Researcher: How does a small helical protein grip a surface where exposed hydrophobic side chains lie among arginines and lysines? That is the problem on this single-stranded DNA-binding protein from Microvirga.

The target sequence: MAPQHTFVISGTLNEQTSQNSVSLMGTIVLEGVTFEVRTQQKVARDRKRYQAVSGRSAAGEVLKGAIFTFVLTDADKTAKRPCFKGKLNRGSKVYHIAGWYNSTPDGEVIRVGENKRKATPASDERACPPTAQMGA

The starting minibinder: GEPPLSDAEYERSQMYMLYIDEAFEYSPRAARRLYRRLRRRASPRDRRLIRLAFRNVRDMVADEEAQ

Here is the predicted structure of the unmutated complex.
């Protein structure tokens, strides 16, 4: 019914911390088009906080979006858990994205990729979330 | 209502959001089970943060599914 899409999504963001607020800056590449992006923390209804994404390509195309961030321990980073998830709007196109911390020779960055649902593990060793298993 | 969260309290809620989001990747039932377990073991203060974390992730997942 609905066509399946595979989006080529990449990017690199750096965290910027100022006055107890974290924002992200860098680039996101969507289907070969590079957008320079920044985020700004905003407060929505019900005291939810999110990062509002604003971006622009060299040709002037506008990218908008919203992401929410997680706080990761060192163990979470080693386990390759995401540090953010969200979505981007490029005109009528919607991209579901996630970010992961990655170490480089110049320091820690955030790599951007597609947020795909994991396959449901029918007979996988991971039957429930790791924290819940440890708290039995 | 409830008082506003401090930045430190919100960051602590963001830690809970991570694991609740991971549970939603398995199923909504897994996420609700984790939520109840976390609340049962949490201090009274953390129960507020876990509730906020669950609501935030639930709303984000619903938005993703609605496209």

Modeller: Its first helix lies across the target's Phe70, its third reaches Phe68, and its acidic residues pair with the surrounding bases. All structures here are computed rather than measured, and each outcome is a prediction of interface quality.

Researcher: Take the starting binder as the reference. What does Arg41Leu do?

Modeller: It scores level with the reference, which stays. Neither side chain holds a steady target contact from this spot on helix 2.

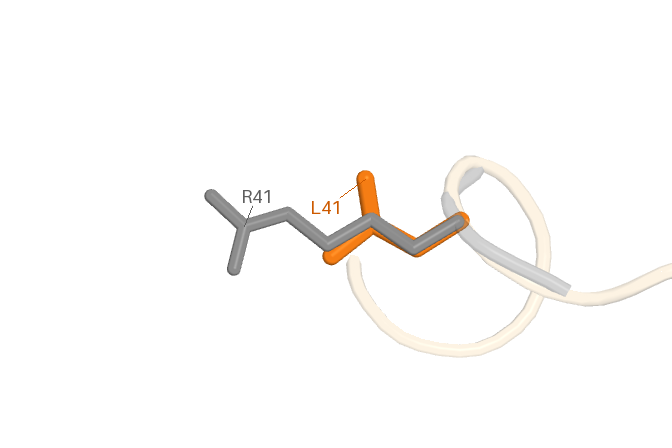
Arg41Leu with the old binder overlaid on the new pose, the old side chain gray and the new orange; target residues, blue in close-ups, are too distant to appear. In every panel, a dashed line is a polar contact in that particular model; only those that persist from model to model count as bonds in the text.

Researcher: And Glu22Asp, in helix 1?

Modeller: That scores far below the reference. Glutamate forms a salt bridge with the target's Arg81, while the aspartate variant has no reliable placement. The charge is unchanged, so shorter reach may be responsible.

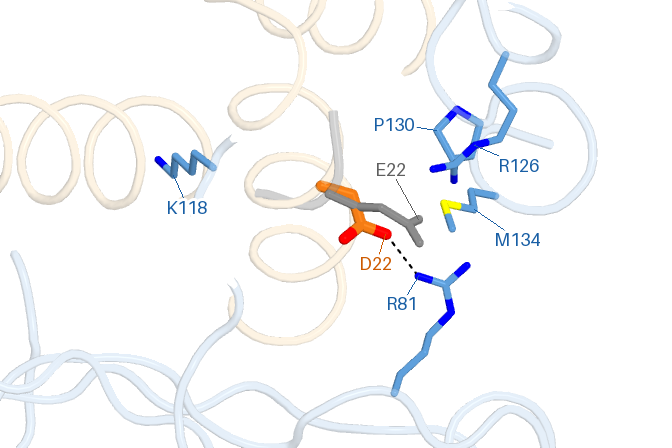
Glu22Asp with target Arg81, Lys118 and Arg126.

Researcher: What about Arg41Glu + Glu65Arg?

Modeller: The pair scores above the reference and replaces it. Glu41 grazes the target's Thr131, while position 65 in helix 3 loses a faint contact with Arg117. The binder's Tyr19 and Leu34 now pack against target Cys128, which may help, but neither mutation can be credited alone.

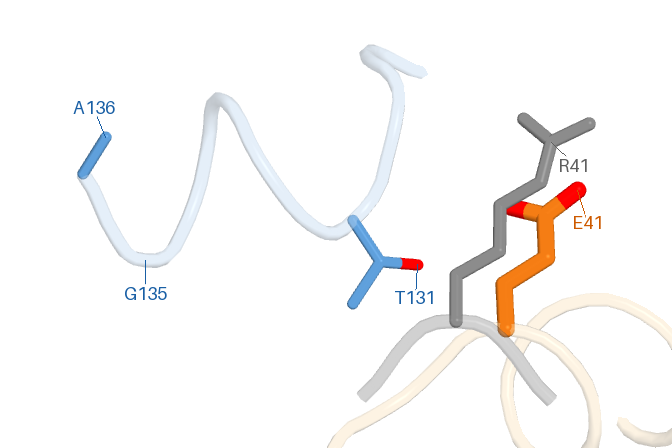
Arg41Glu with target Thr131, Gly135 and Ala136.

Researcher: Leu52Tyr, in helix 3?

Modeller: It scores higher and becomes the reference. Leucine only brushes the target's Asp46 and Arg47, whereas tyrosine packs against Lys48 and hydrogen-bonds to the Arg49 backbone. A longer side chain with a polar tip seems to suit this strand, although the binder's Tyr10 loses its own bond to that backbone.

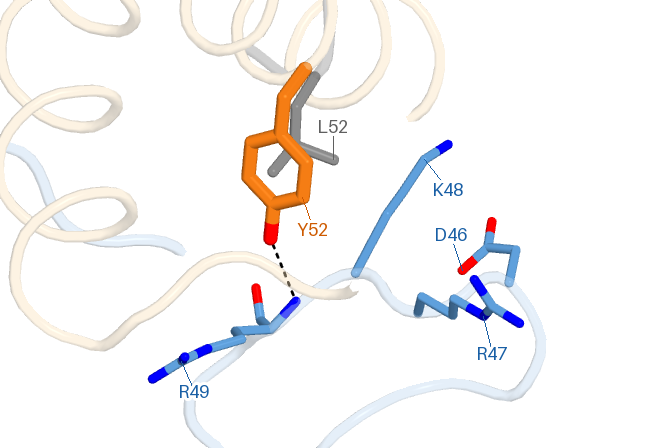
Leu52Tyr with target Asp46 through Arg49.

Researcher: How does Tyr10Arg fare?

Modeller: Far below the reference. This helix 1 position still packs against the target's Arg49, but now sets one positive charge beside another. Repulsion probably explains why the binder's Leu5 and Tyr52 also lose their hydrogen bonds to Arg49.

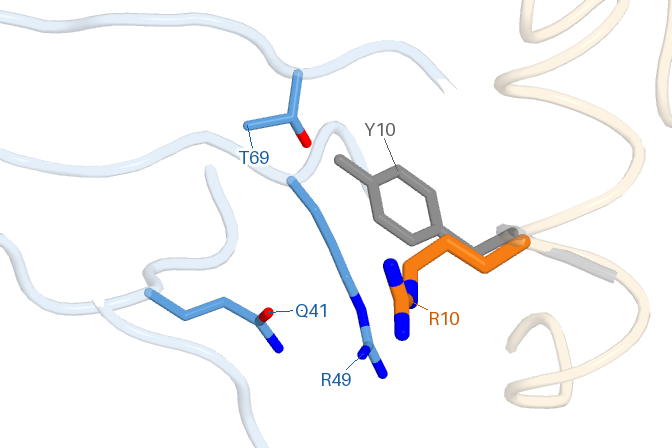
Tyr10Arg with target Gln41, Arg49 and Thr69.

Researcher: Tyr10Phe + Glu22Asp?

Modeller: Together they score below the reference. Phenylalanine keeps the packing on target Arg49, and aspartate does reach Arg81 here, while the binder's Arg12 loses a bond to the Met134 backbone. The earlier result makes Asp22 the suspect, though its intact salt bridge leaves the reason unclear.

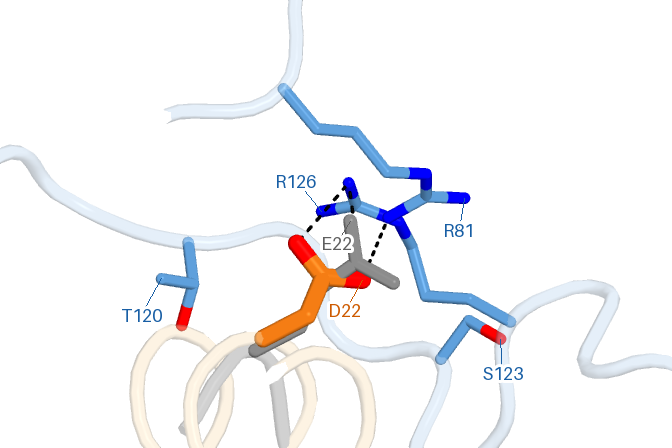
Glu22Asp with target Arg81, Thr120 and Arg126.

Researcher: What happens with Leu38Phe + Glu64Ile?

Modeller: The variant falls far below the reference. Position 38 in helix 2 shifts from the target's Thr131 to Cys128, and position 64 in helix 3 still packs against His96. Added bulk or the loss of an acid near target Arg117 could be responsible.

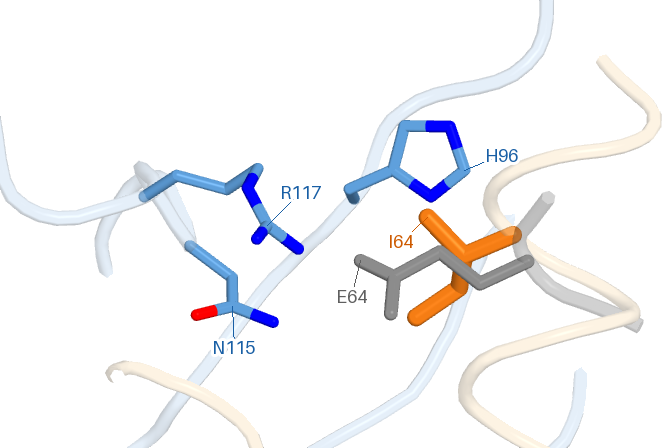
Glu64Ile with target His96, Asn115 and Arg117.

Researcher: And Tyr10Phe + Tyr52Arg?

Modeller: They score about even with the reference, which stands. Phe10 packs against the target's Arg49, so the tyrosine hydroxyl looks dispensable. Arg52 trades contacts with Lys48 and Arg49 for packing and a backbone hydrogen bond at Arg47, perhaps an equal exchange.

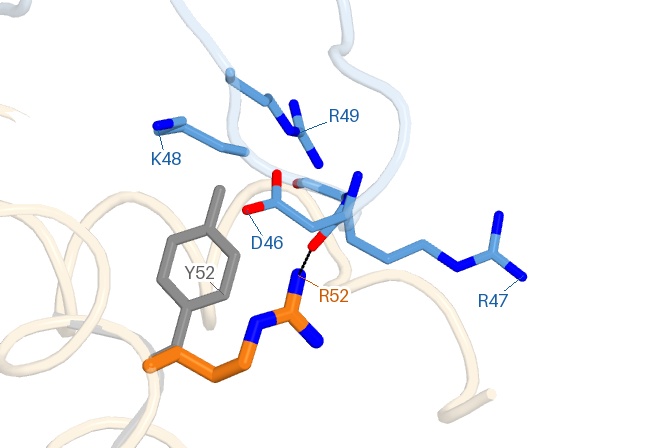
Tyr52Arg with target Asp46 through Arg49.

Researcher: Glu9Asp, in helix 1?

Modeller: There is no appreciable change, and the reference stays. Neither acid engages the target steadily, so length probably matters little here.

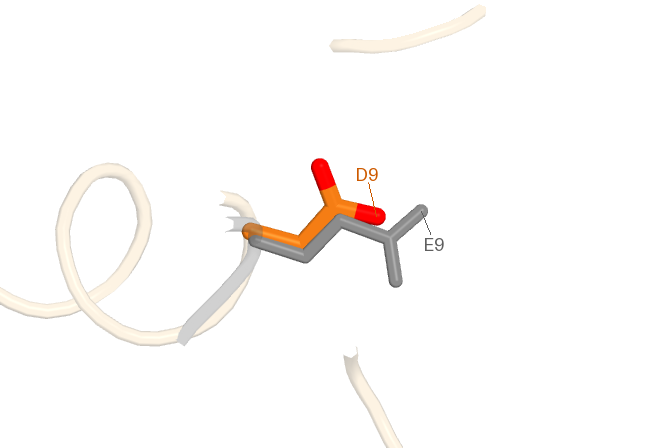
Glu9Asp, with no target residue near enough to draw.

Researcher: What does Leu18Tyr do?

Modeller: It scores far below the reference. From helix 1, leucine nestles among the target's Phe70, Leu72, Asp76 and Arg81. Tyrosine leaves the binding mode uncertain, plausibly because a large, rigid ring cannot fit that space.

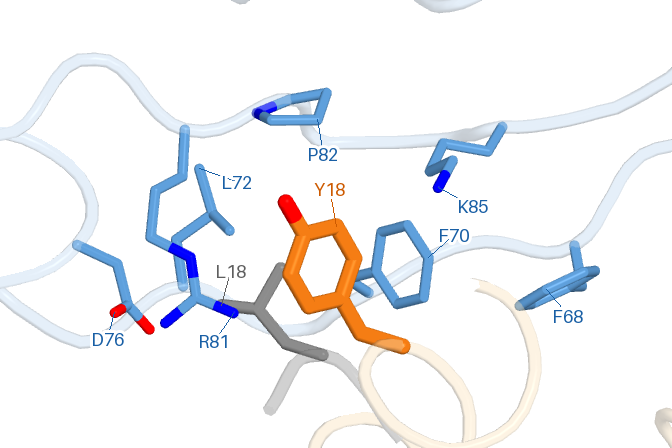
Leu18Tyr with target Phe70, Leu72, Asp76 and Arg81.

Researcher: And next door, Met17Phe?

Modeller: This too lands far below the reference. Methionine rests against the target's Phe70, and with phenylalanine no dependable complex emerges. A flexible chain may adapt to that surface where a second ring cannot.

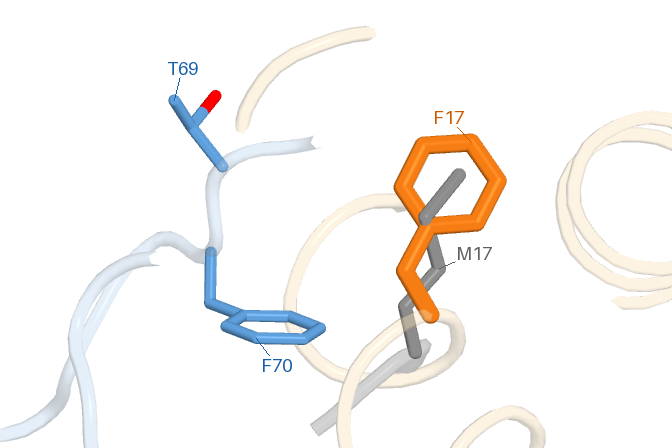
Met17Phe with target Thr69 and Phe70.

Researcher: Leu18His + Tyr52Trp?

Modeller: The pair scores far below the reference, with no trustworthy placement. Histidine puts a polar ring where leucine packs on target Phe70 and Leu72, and tryptophan removes the hydroxyl near Arg49. Leu18Tyr points suspicion at position 18, but tryptophan is not tested alone.

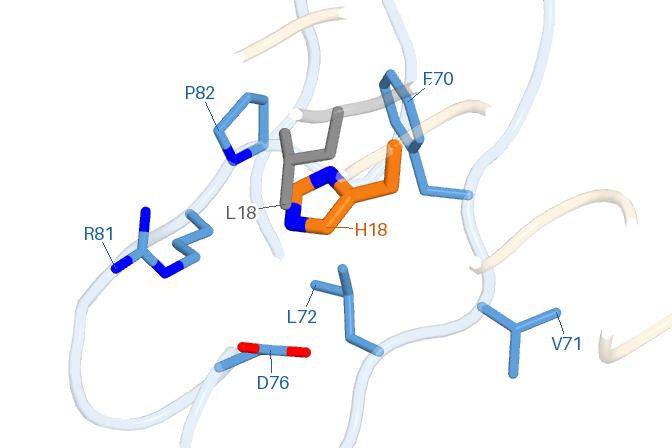
Leu18His with target Phe70, Leu72, Asp76 and Arg81.

Researcher: How about Asp63Glu, in helix 3?

Modeller: It scores above the reference and takes its place. Aspartate forms a salt bridge with the target's Lys87, yet glutamate has no steady contact in this prediction, so the contacts do not explain the gain.

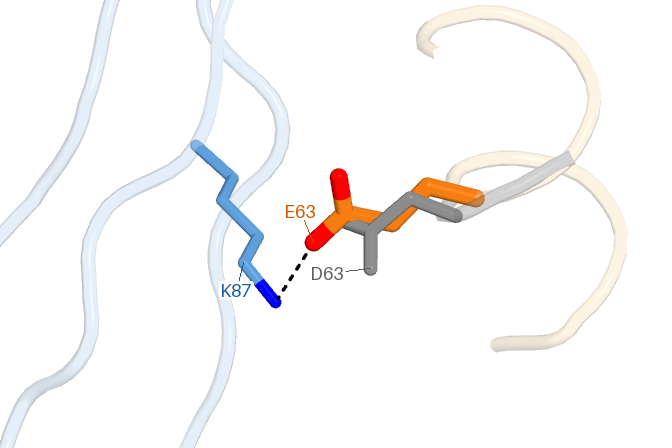
Asp63Glu with target Lys87.

Researcher: Tyr26Glu?

Modeller: That roughly matches the reference and is not kept. This helix 1 position gives up packing on the target's Asp124 and just skims Ala119. A new salt bridge between binder Glu64 and target Arg117 may compensate.

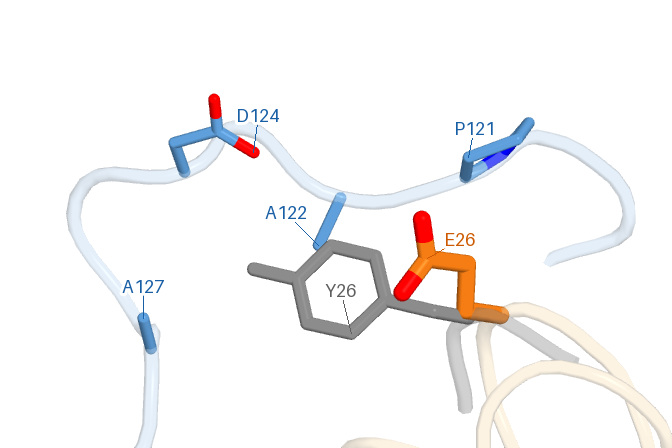
Tyr26Glu with target Pro121, Ala122 and Asp124.

Researcher: What comes of Met15Gln + Asn56Met?

Modeller: They score above the reference, and both carry forward. In helix 1, Gln15 keeps the packing on target Val71 and swaps a Met134 contact for a hydrogen bond to the Gly135 backbone. In helix 3, Met56 keeps Lys48 and adds hydrophobic contact with Phe68. Binder Glu64 also pairs with target Arg117. Either mutation could supply the gain.

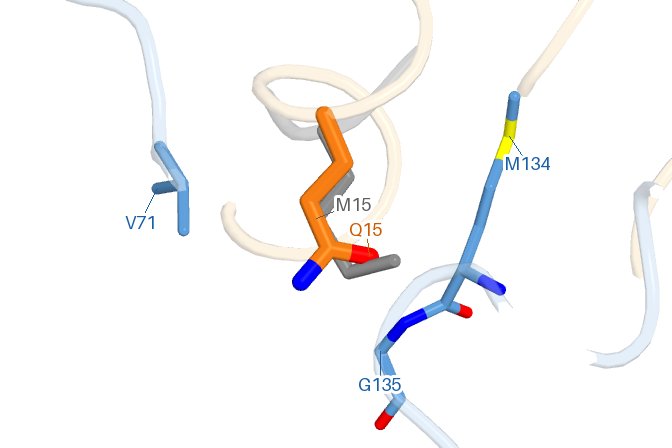
Met15Gln with target Val71, Met134 and Gly135.

Researcher: And Glu22Met?

Modeller: It scores about the same, so the reference holds. Salt bridges to the target's Arg81 and Arg126 give way to packing against Arg81. Since methionine is tolerated and aspartate fares poorly, length seems to matter more than charge.

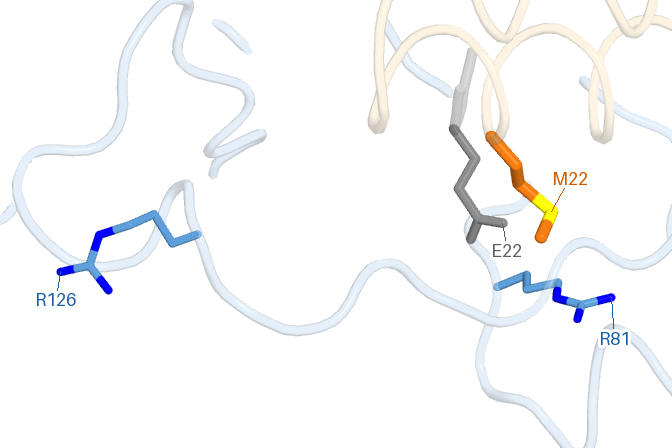
Glu22Met with target Arg81 and Arg126.

Researcher: Arg33Lys, in helix 2?

Modeller: The result is level, leaving the reference in place. Lysine loses arginine's salt bridge to the target's Glu125, which suggests that this pair contributes little.

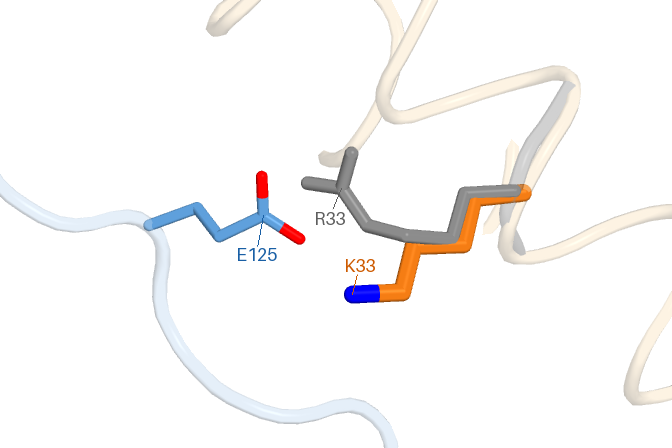
Arg33Lys with target Glu125.

Researcher: What about Asp21Thr + Tyr26His?

Modeller: This scores below the reference. In helix 1, Thr21 still packs on the target's Phe70 and Lys85 but forfeits salt bridges to Lys85 and Arg117. His26 loses tyrosine's packing and its bond to the Asp124 backbone. Position 26 tolerates glutamate, so the missing charge at 21 is the likelier cause, though it is not isolated.

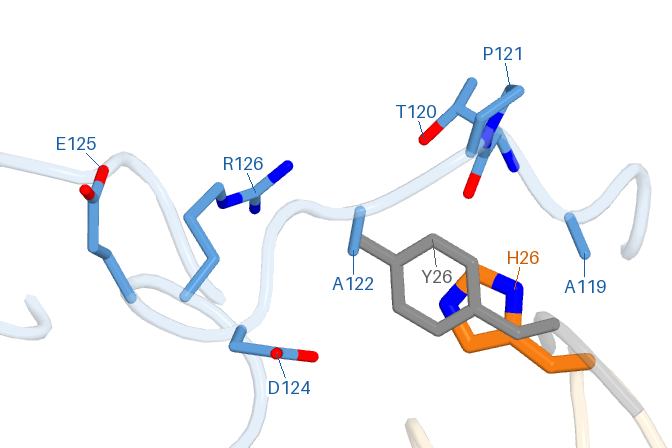
Tyr26His with the target loop from Ala119 to Arg126.

Researcher: Leu5Asn + Gln14His?

Modeller: They score on a par with the reference and are not adopted. Asn5, in the opening loop, loses the backbone bond to target Arg49. His14, in helix 1, keeps the bonds to the Thr69 and Val71 backbones but trades packing on Phe70 and Val71 for Arg49. New binder contacts with target Arg47 may offset the losses.

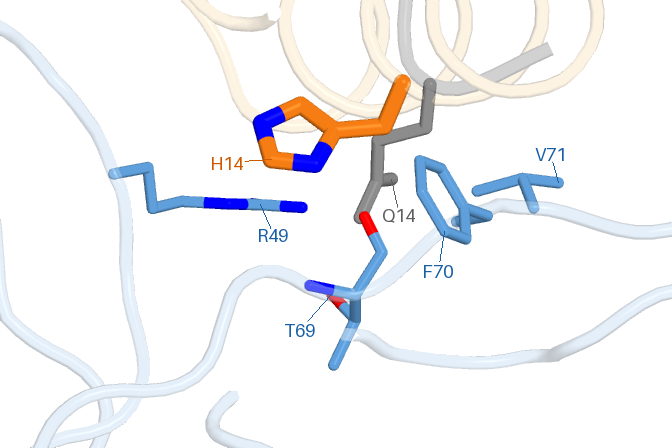
Gln14His with target Arg49, Thr69, Phe70 and Val71.

Researcher: Which design comes out best overall?

Modeller: The one carrying Met15Gln + Arg41Glu + Leu52Tyr + Asn56Met + Asp63Glu + Glu65Arg. It scores far above the start, with a confidently predicted interface in which Glu63 does pair with the target's Lys87.

Its sequence: GEPPLSDAEYERSQQYMLYIDEAFEYSPRAARRLYRRLRREASPRDRRLIRYAFRMVRDMVAEERAQ

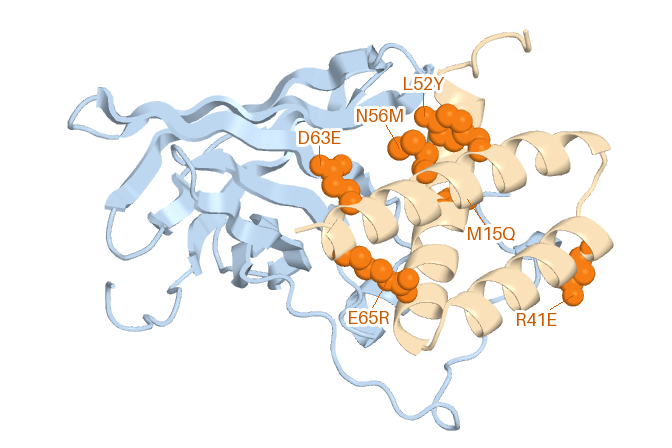
The final complex, with the target pale blue, the binder pale orange and the changed side chains as orange spheres.

Researcher: So what does this target want from a binder?

Modeller: The predictions favor non-aromatic hydrophobic side chains at the centre, with binder Met17 and Leu18 against target Phe70. Beside them, position 14 should hydrogen-bond to the backbone at Thr69 and Val71. Along the target's Arg47 to Arg49 strand, they favor an uncharged ring at binder position 10 and a long side chain that bonds to the backbone at 52. Gln15 with Met56, and Glu41 with Arg65, are supported only as pairs.

Around the rim, they favor a long side chain at 22, glutamate at 63 and probably acids at 21 and 64, facing the target's lysines and arginines. Binder positions 9, 26 and 33 appear more forgiving. The things to avoid are rings at 17 or 18, aspartate at 22, phenylalanine at 38 combined with isoleucine at 64, and a positive charge at 10, beside the target's Arg49.